The starting design is a nanobody that sits against the strands and helices of its target, a RelE/ParE family toxin from a type II toxin-antitoxin system of Campylobacterales. Every structure and binding effect described here is computed rather than measured.

Target sequence: MAMSYNIAYEKKVIKFLKKLAKSAPREFVKIDIFLNESLATCENPCTLPNAKHLQGFNDNRYRWRLGDYRIIGIVKNDTFQVIQIIKVAKRDENTYKGL

Starting design: QVQLQESGGGLVQAGGSLRLSCAASGRYLKLNVMGWFRQAPGKEREFVTAINLNSGSTNYADSVKGRFTISRDNAKNTAYLQMNSLKPEDTAVYYCAGTLQLEPRYEDDFDYWGQGTQVTVSS

Structure prediction before any mutation:
């Protein structure tokens, strides 16, 4: 039975995704499919093959690798199952700055 | 990208009813909240109502509480606004709005907007 997480986004991530949808629509579609068809429906987003736990934070922070992009979010299992997406970035040496 | 399209506006006599629809379309990330705002001539746009698409929780402006009802049909990606007991002061352009944020608090937290539909309530 499909497990569901509600995917929510910080405002800066929404701005990035709106820009990406215009400038690189094929990449945007890949990200959309991952978030809404893989991440949101999986039993455990933390154990996906492309997942990595990010150490050194006081929350349950993960990175998912998707082609040239990295998706960073906080997995919350309190009262509701939510993944709060805090960053989406193209792979480079600055991917983790500002975390 | 998310595109929102309102329908169902029009002219109605005071005491009447209208039902507005807002269809979300396009290849898009899933909205978490949809809502309605309105703008009367010469006034600032004001909040009317919103619904959390996951929980079904609703919030209403005091001026419409008990007369307006928001609902959703997630299978159709559509939100509805049932407006009953309409008054001339309800005359406005009604805008559908949506967000990918979990808990929007202010109008500027809504990132997707329809073009608006006119509702005119004659006395």
């Amino acid at each position: 039975m499909a497990m569901s997480y509600n995917i929510a986004y910080e405002k800066k991530v929404i701005k990035f995704l709106k820009k990406l949808a215009k400038s690189a629509p094929r990449e945007f579609v890949k990200i959309d499919i991952f978030l809404n068809e893989s991440l949101a429906t999986c039993e455990n987003p933390c154990t996906l093959p492309n997942a990595k736990h990010l150490q050194g934070f006081n929350d349950n922070r993960y990175r998912w690798r998707l082609g040239d992009y990295r998706i960073i979010g906080i997995v919350k299992n309190d009262t509701f199952q939510v993944i709060q997406i805090i960053k989406v970035a193209k792979r480079d040496e600055n991917t983790y700055k500002g975390l | 990208q998310v595109q929102l399209q309102e329908s169902g506006g029009g002219l109605v006599q005071a005491g009447g009813s209208l039902r507005l629809s807002c269809a979300a379309s396009g290849r898009y990330l899933k909205l978490n909240v949809m809502g309605w705002f309105r703008q009367a001539p010469g006034k600032e746009r004001e909040f009317v109502t919103a619904i959390n698409l996951n929980s079904g929780s609703t919030n209403y402006a005091d001026s419409v509480k008990g007369r307006f009802t928001i609902s959703r049909d997630n299978a159709k990606n559509t939100a509805y606004l049932q407006m009953n007991s309409l008054k001339p002061e309800d005359t406005a352009v009604y805008y559908c709005a949506g967000t990918l944020q979990l808990e929007p608090r202010y109008e500027d937290d809504f990132d997707y907007w329809g073009q608006g539909t006119q509702v005119t309530v004659s006395s």

Numbering runs sequentially along each chain, without an antibody scheme. In the binder's CDR3, L100 forms a backbone hydrogen bond with target Y9, L102 rests on the target's strands, and D108, D109, D111 and Y112 meet the helix bearing target K11, I14 and K18. In CDR1, L29 touches target F28 and N32 hydrogen-bonds to the backbone of target I7, while N54 of CDR2 lies against target N6.

## Trial 1: L102->F

Binder L102 rests on target A8 and V82. When L102->F is applied, predicted binding stays about the same, so leucine is kept. The ring retains both contacts and adds target F80, while binder Y28 reaches target V29. These extra contacts bring no evident benefit.

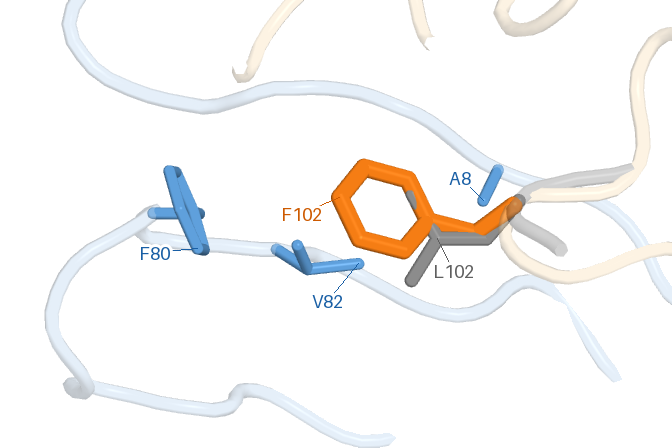
L102->F beside target A8, F80 and V82, with the old side chain gray, the new one orange and target residues blue. Here and below, any dashes link polar atoms that lie close in one sampled model; the text counts only contacts that most of the models share.

## Trial 2: L102->D

The binder is changed by L102->D, which puts a carboxylate where leucine meets target A8 and V82. What follows is a predicted impairment of binding, and the mutation is dropped. No reliable pose emerges, but burying a charge against nonpolar side chains is probably costly.

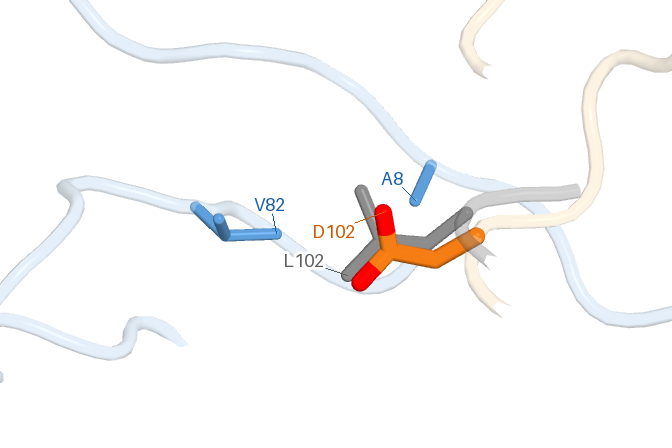
L102->D with target A8 and V82.

## Trial 3: L100->A

Binder L100 lies against target Y9 and I14. Compared with the running best, the binder carrying L100->A shows a gain in predicted affinity, and the mutation is carried forward. Alanine keeps both contacts and the backbone bond to Y9, so the contacts alone do not explain the gain. A smaller side chain may let the backbones pair more comfortably.

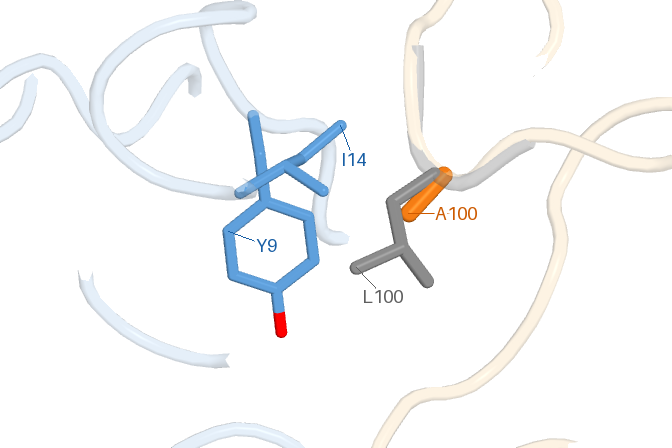
L100->A with target Y9 and I14.

## Trial 4: D108->S

Binder D108 makes a backbone hydrogen bond with target K11. For D108->S, the model expects binding to rise, and serine joins the running best. S108 only grazes K11 in this pose, which leaves the improvement unexplained, although a negative charge appears unnecessary here.

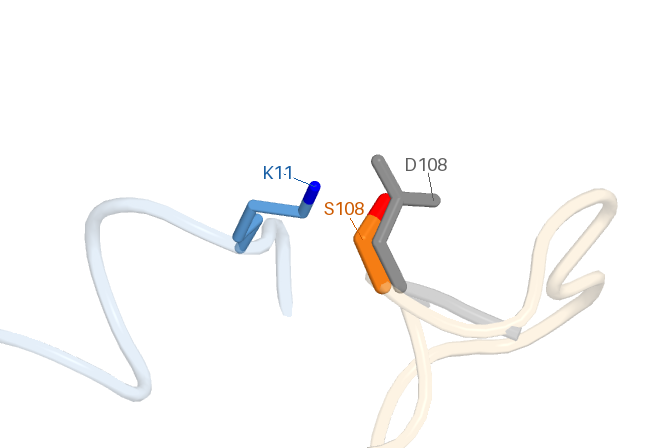
D108->S with target K11.

## Trial 5: L102->I

L102->I moves the branch point of the binder side chain covering target A8 and V82. Should it be adopted, the target is predicted to be held more weakly, so leucine stays. Isoleucine touches A8 but misses V82, and binder L29 loses a contact with target L17. Branching next to the backbone may keep it from spanning a patch that leucine and phenylalanine both cover.

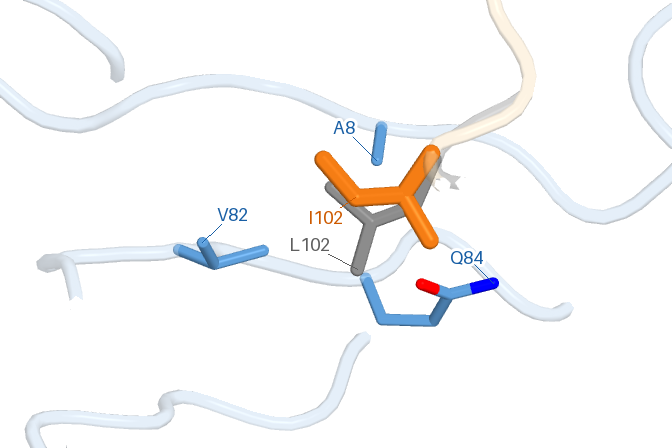
L102->I with target A8, V82 and Q84.

## Trial 6: L29->G

In the running best, binder L29 nestles among target Y9, I14 and L17. When L29->G is applied, binding is expected to weaken sharply, and the mutation is discarded. The model cannot place this variant with confidence. Removing the side chain probably uncovers a hydrophobic patch and makes CDR1 more flexible.

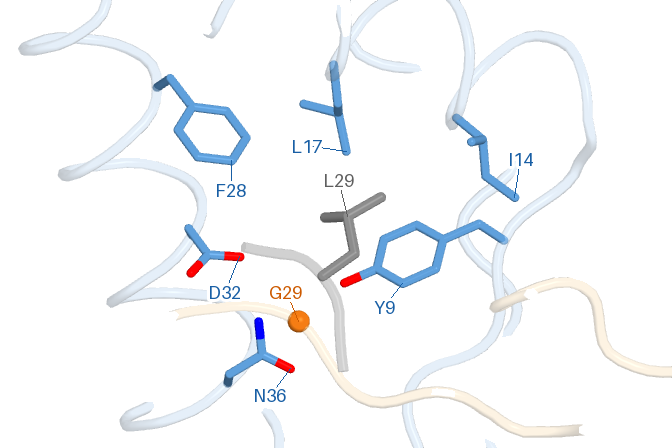
L29->G with target residues including Y9, I14, L17 and F28.

## Trial 7: L29->Y

The binder is changed by L29->Y, replacing the same leucine against target Y9, I14 and L17. Modelled binding is impaired, and the running best stands. Tyrosine touches target Y9, L17 and F28, and binder Y28 gains a backbone hydrogen bond with target N36. However, binder positions 29 and 100 both lose target I14, suggesting that the ring fits only by shifting the interface.

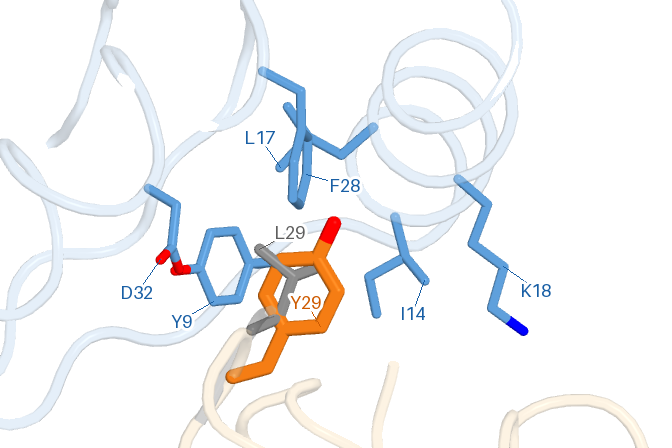
L29->Y with target residues including Y9, I14, L17 and F28.

## Trial 8: S55->V

S55, in the binder's CDR2, leans on target F80. Compared with the running best, the binder carrying S55->V shows essentially no change in predicted affinity, and serine remains. Valine merely brushes F80, so its added hydrophobic surface probably goes unused.

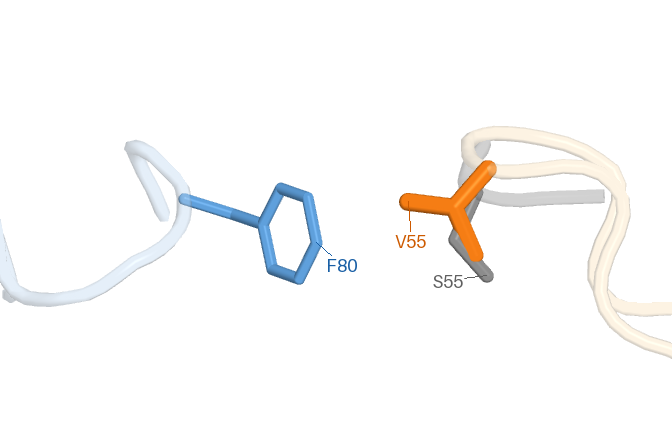
S55->V with target F80.

## Trial 9: R27->L

R27, in the binder's CDR1, forms a salt bridge with target D32. For R27->L, the model expects binding to rise, and leucine is carried forward. It finds no stable partner on the target, so direct contacts do not account for the gain. The salt bridge may have been worth little, since pairing charges means stripping water from both.

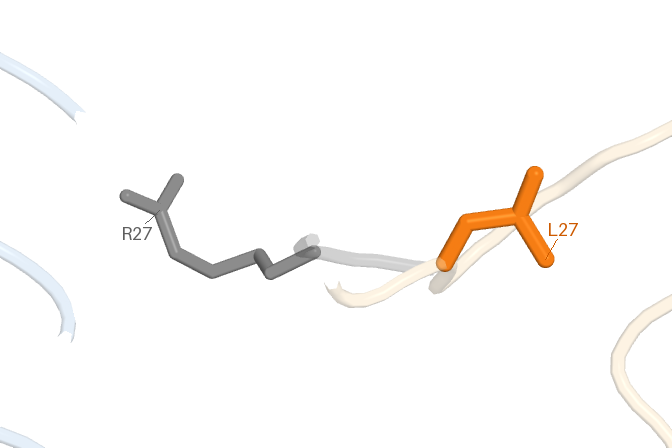
R27->L, with the old binder laid onto the new pose and no target residue near enough to draw.

## Trial 10: Y28->I

Binder Y28 lies on the helix at target K18 and A21. Should Y28->I be adopted, the model has the target held more tightly, so this becomes the running best. Isoleucine only skims target F28, but binder L27 now settles on that ring and binder K30 meets target N36. The benefit may come from letting neighbouring CDR1 residues reposition.

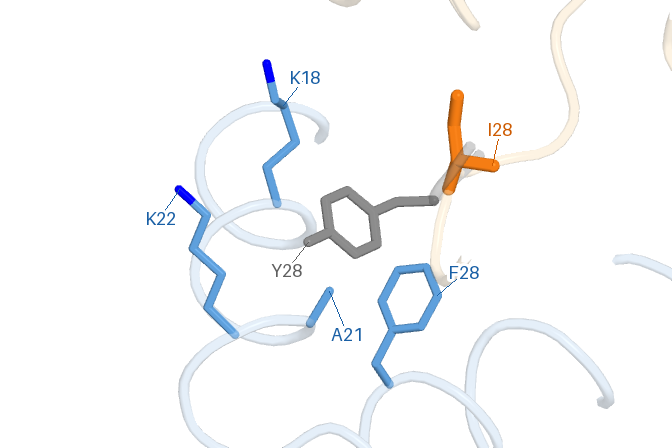
Y28->I with target K18, A21, K22 and F28.

## Trial 11: A100->Q

Binder A100 touches target Y9 and I14 and pairs with the backbone of Y9. When A100->Q is applied, predicted binding weakens greatly, and alanine is retained. There is no dependable pose to inspect. Glutamine is long and polar, and the earlier preference for alanine over leucine suggests that space here is tight.

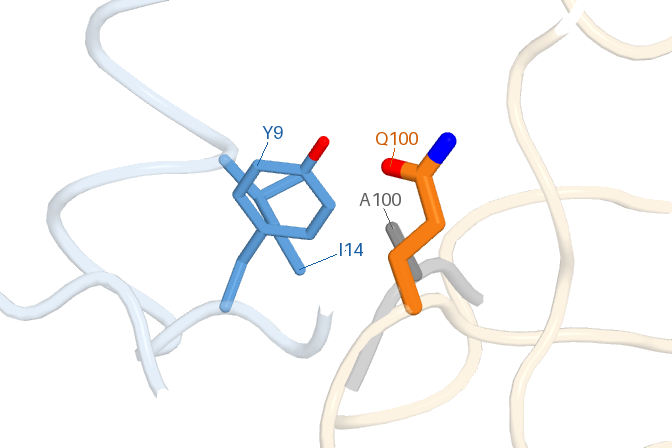
A100->Q with target Y9 and I14.

## Trial 12: P104->A

The binder is changed by P104->A, at a CDR3 position with no lasting target contact. What follows is an enhancement of predicted binding, and the mutation is kept. Alanine makes no lasting contact either, so the effect is presumably indirect. Releasing proline's constraint on the backbone may help the loop settle against the target.

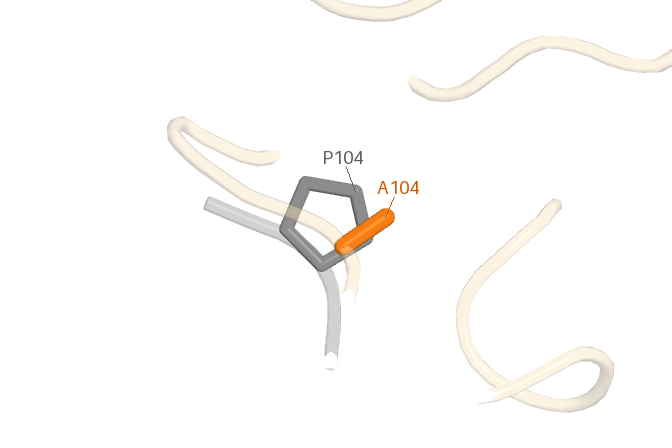
P104->A, with no target residue near enough to draw.

## Trial 13: T99->K

Binder T99, next to A100 in CDR3, lightly touches target I14. Compared with the running best, the binder carrying T99->K shows a large loss of predicted affinity and is set aside. Its pose is uncertain. A long, positively charged side chain may be hard to accommodate near nonpolar I14, on a target helix that already bears K11 and K18.

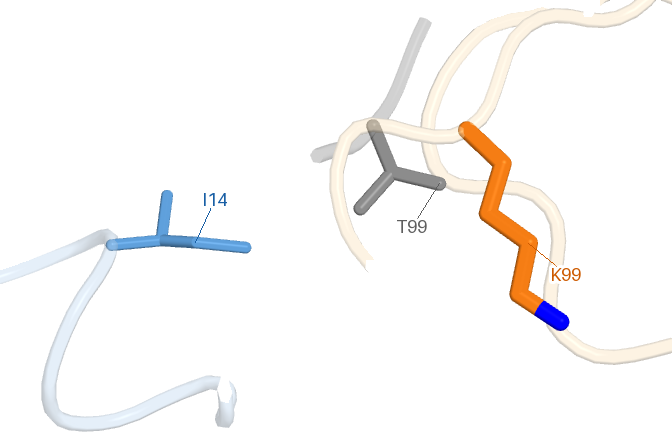
T99->K with target I14.

## Trial 14: L29->W

Binder L29 now contacts target Y9, I14, L17 and F28. For L29->W, the model expects binding to fall steeply, so leucine stays. No trustworthy placement is found, but the rigid indole is probably too large for this space between the target's strand and helices.

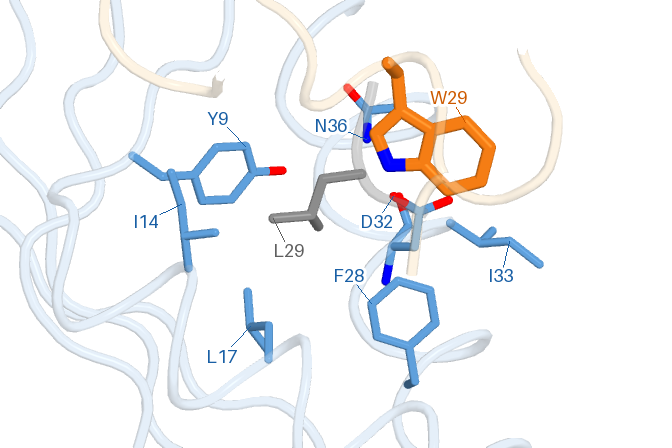
L29->W laid onto the earlier design's pose, with target residues including Y9, I14, L17 and F28.

## Trial 15: L29->V

L29->V shortens the binder side chain lying among target Y9, I14, L17 and F28. Should it be adopted, the target is expected to be held far more weakly, and it is rejected. Valine reaches only Y9. Binder I28 gains target F28, but binder L27 loses target P25 and F28. Hydrophobicity alone seems insufficient without leucine's reach.

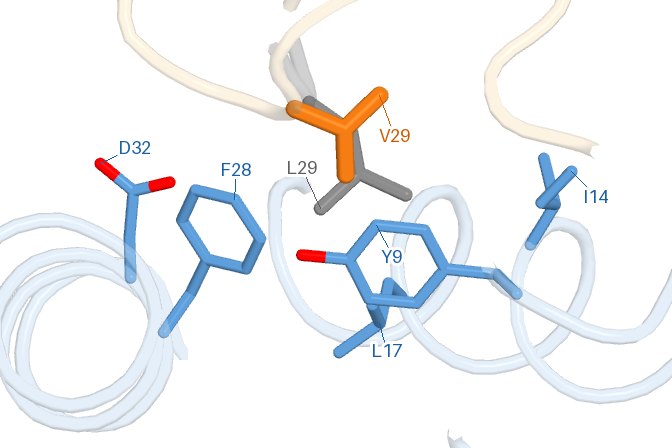
L29->V with target Y9, I14, L17, F28 and D32.

## Trial 16: L29->Y

Tyrosine is tested again at binder position 29, where leucine now touches target F28 as well as Y9, I14 and L17. When L29->Y is applied here, modelled binding weakens severely, and the running best is unchanged. This time no reliable pose is found. The penalty is larger than in trial 7, perhaps because the altered CDR1 leaves less freedom to accommodate a ring.

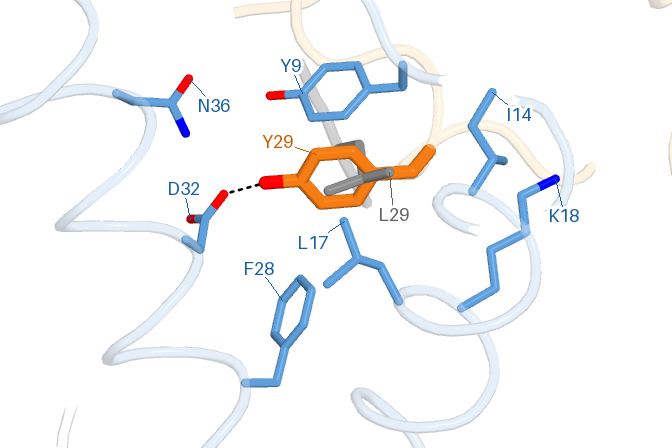
L29->Y with target residues including Y9, I14, L17 and F28.

## Trial 17: L29->R

The binder is changed by L29->R, bringing a charge to the position that meets target Y9, I14, L17 and F28. Predicted binding is heavily impaired, and leucine is retained. Arginine finds no steady hold on the target. Although binder I28 gains target F28, binder L27 loses target P25 and binder A100 loses target I14. The charged group probably favors water over this hydrophobic patch.

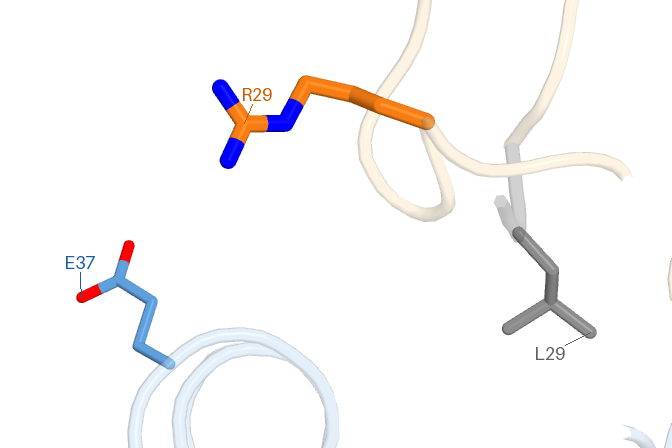
L29->R with target E37, the old binder laid onto the new pose.

## Trial 18: A100->L

A100->L restores the binder's original residue where alanine touches target Y9 and I14. Compared with the running best, this binder shows a large loss of predicted affinity, so alanine stays. Leucine keeps those contacts and the backbone bond, but CDR1 shifts. Binder L29 trades target I14 and L17 for D32, binder L27 leaves target P25, and binder I28 meets target N36. Extra bulk at position 100 plausibly crowds L29 away from target I14, which both positions otherwise share.

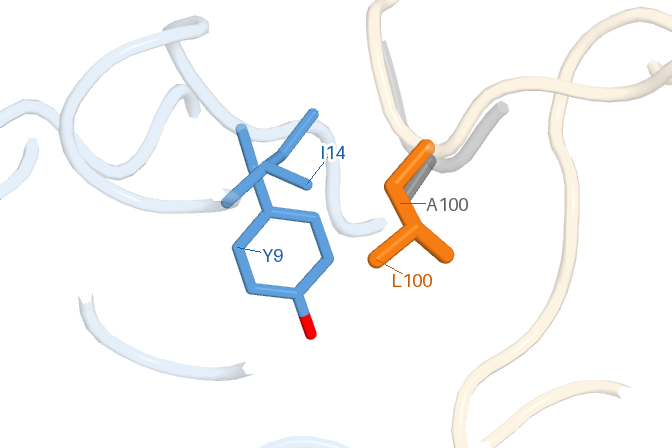
A100->L with target Y9 and I14.

## The final design

The overall best is the design from trial 12, carrying R27->L + Y28->I + L100->A + P104->A + D108->S. It is predicted to bind far better than the starting design, and its interface is modelled with confidence.

Final sequence: QVQLQESGGGLVQAGGSLRLSCAASGLILKLNVMGWFRQAPGKEREFVTAINLNSGSTNYADSVKGRFTISRDNAKNTAYLQMNSLKPEDTAVYYCAGTAQLEARYESDFDYWGQGTQVTVSS

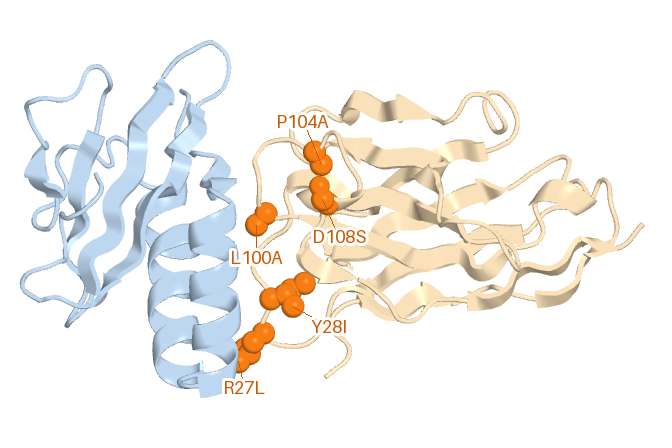
The whole final complex, with the target pale blue, the binder pale orange and the side chains that differ from the start as orange spheres.

## What the target wants

The predictions favor a close fit to the hydrophobic patch of target Y9, I14, L17 and F28. Leucine at binder position 29 suits it best, as every smaller, aromatic or charged replacement tried fares worse. Binder position 100 pairs with the backbone of target Y9 and favors alanine over leucine or glutamine, probably because it leaves L29 room. Position 102 calls for a nonpolar side chain spanning target A8 and V82, with leucine and phenylalanine preferred to isoleucine and aspartate.

Around this core, binder L27 covers target P25 and F28. Binder S108 makes a backbone hydrogen bond with target K11, and binder D111 forms a salt bridge with the same lysine while also contacting target I14 and K18. Binder N32, N54 and Y112 keep their starting partners, though like D111 they are untested by mutation.

The predictions also favor isoleucine at binder position 28 and alanine at 104, where the benefits appear indirect. They argue against lysine at 99, charge on either hydrophobic patch, and extra bulk where binder positions 29 and 100 converge on target I14.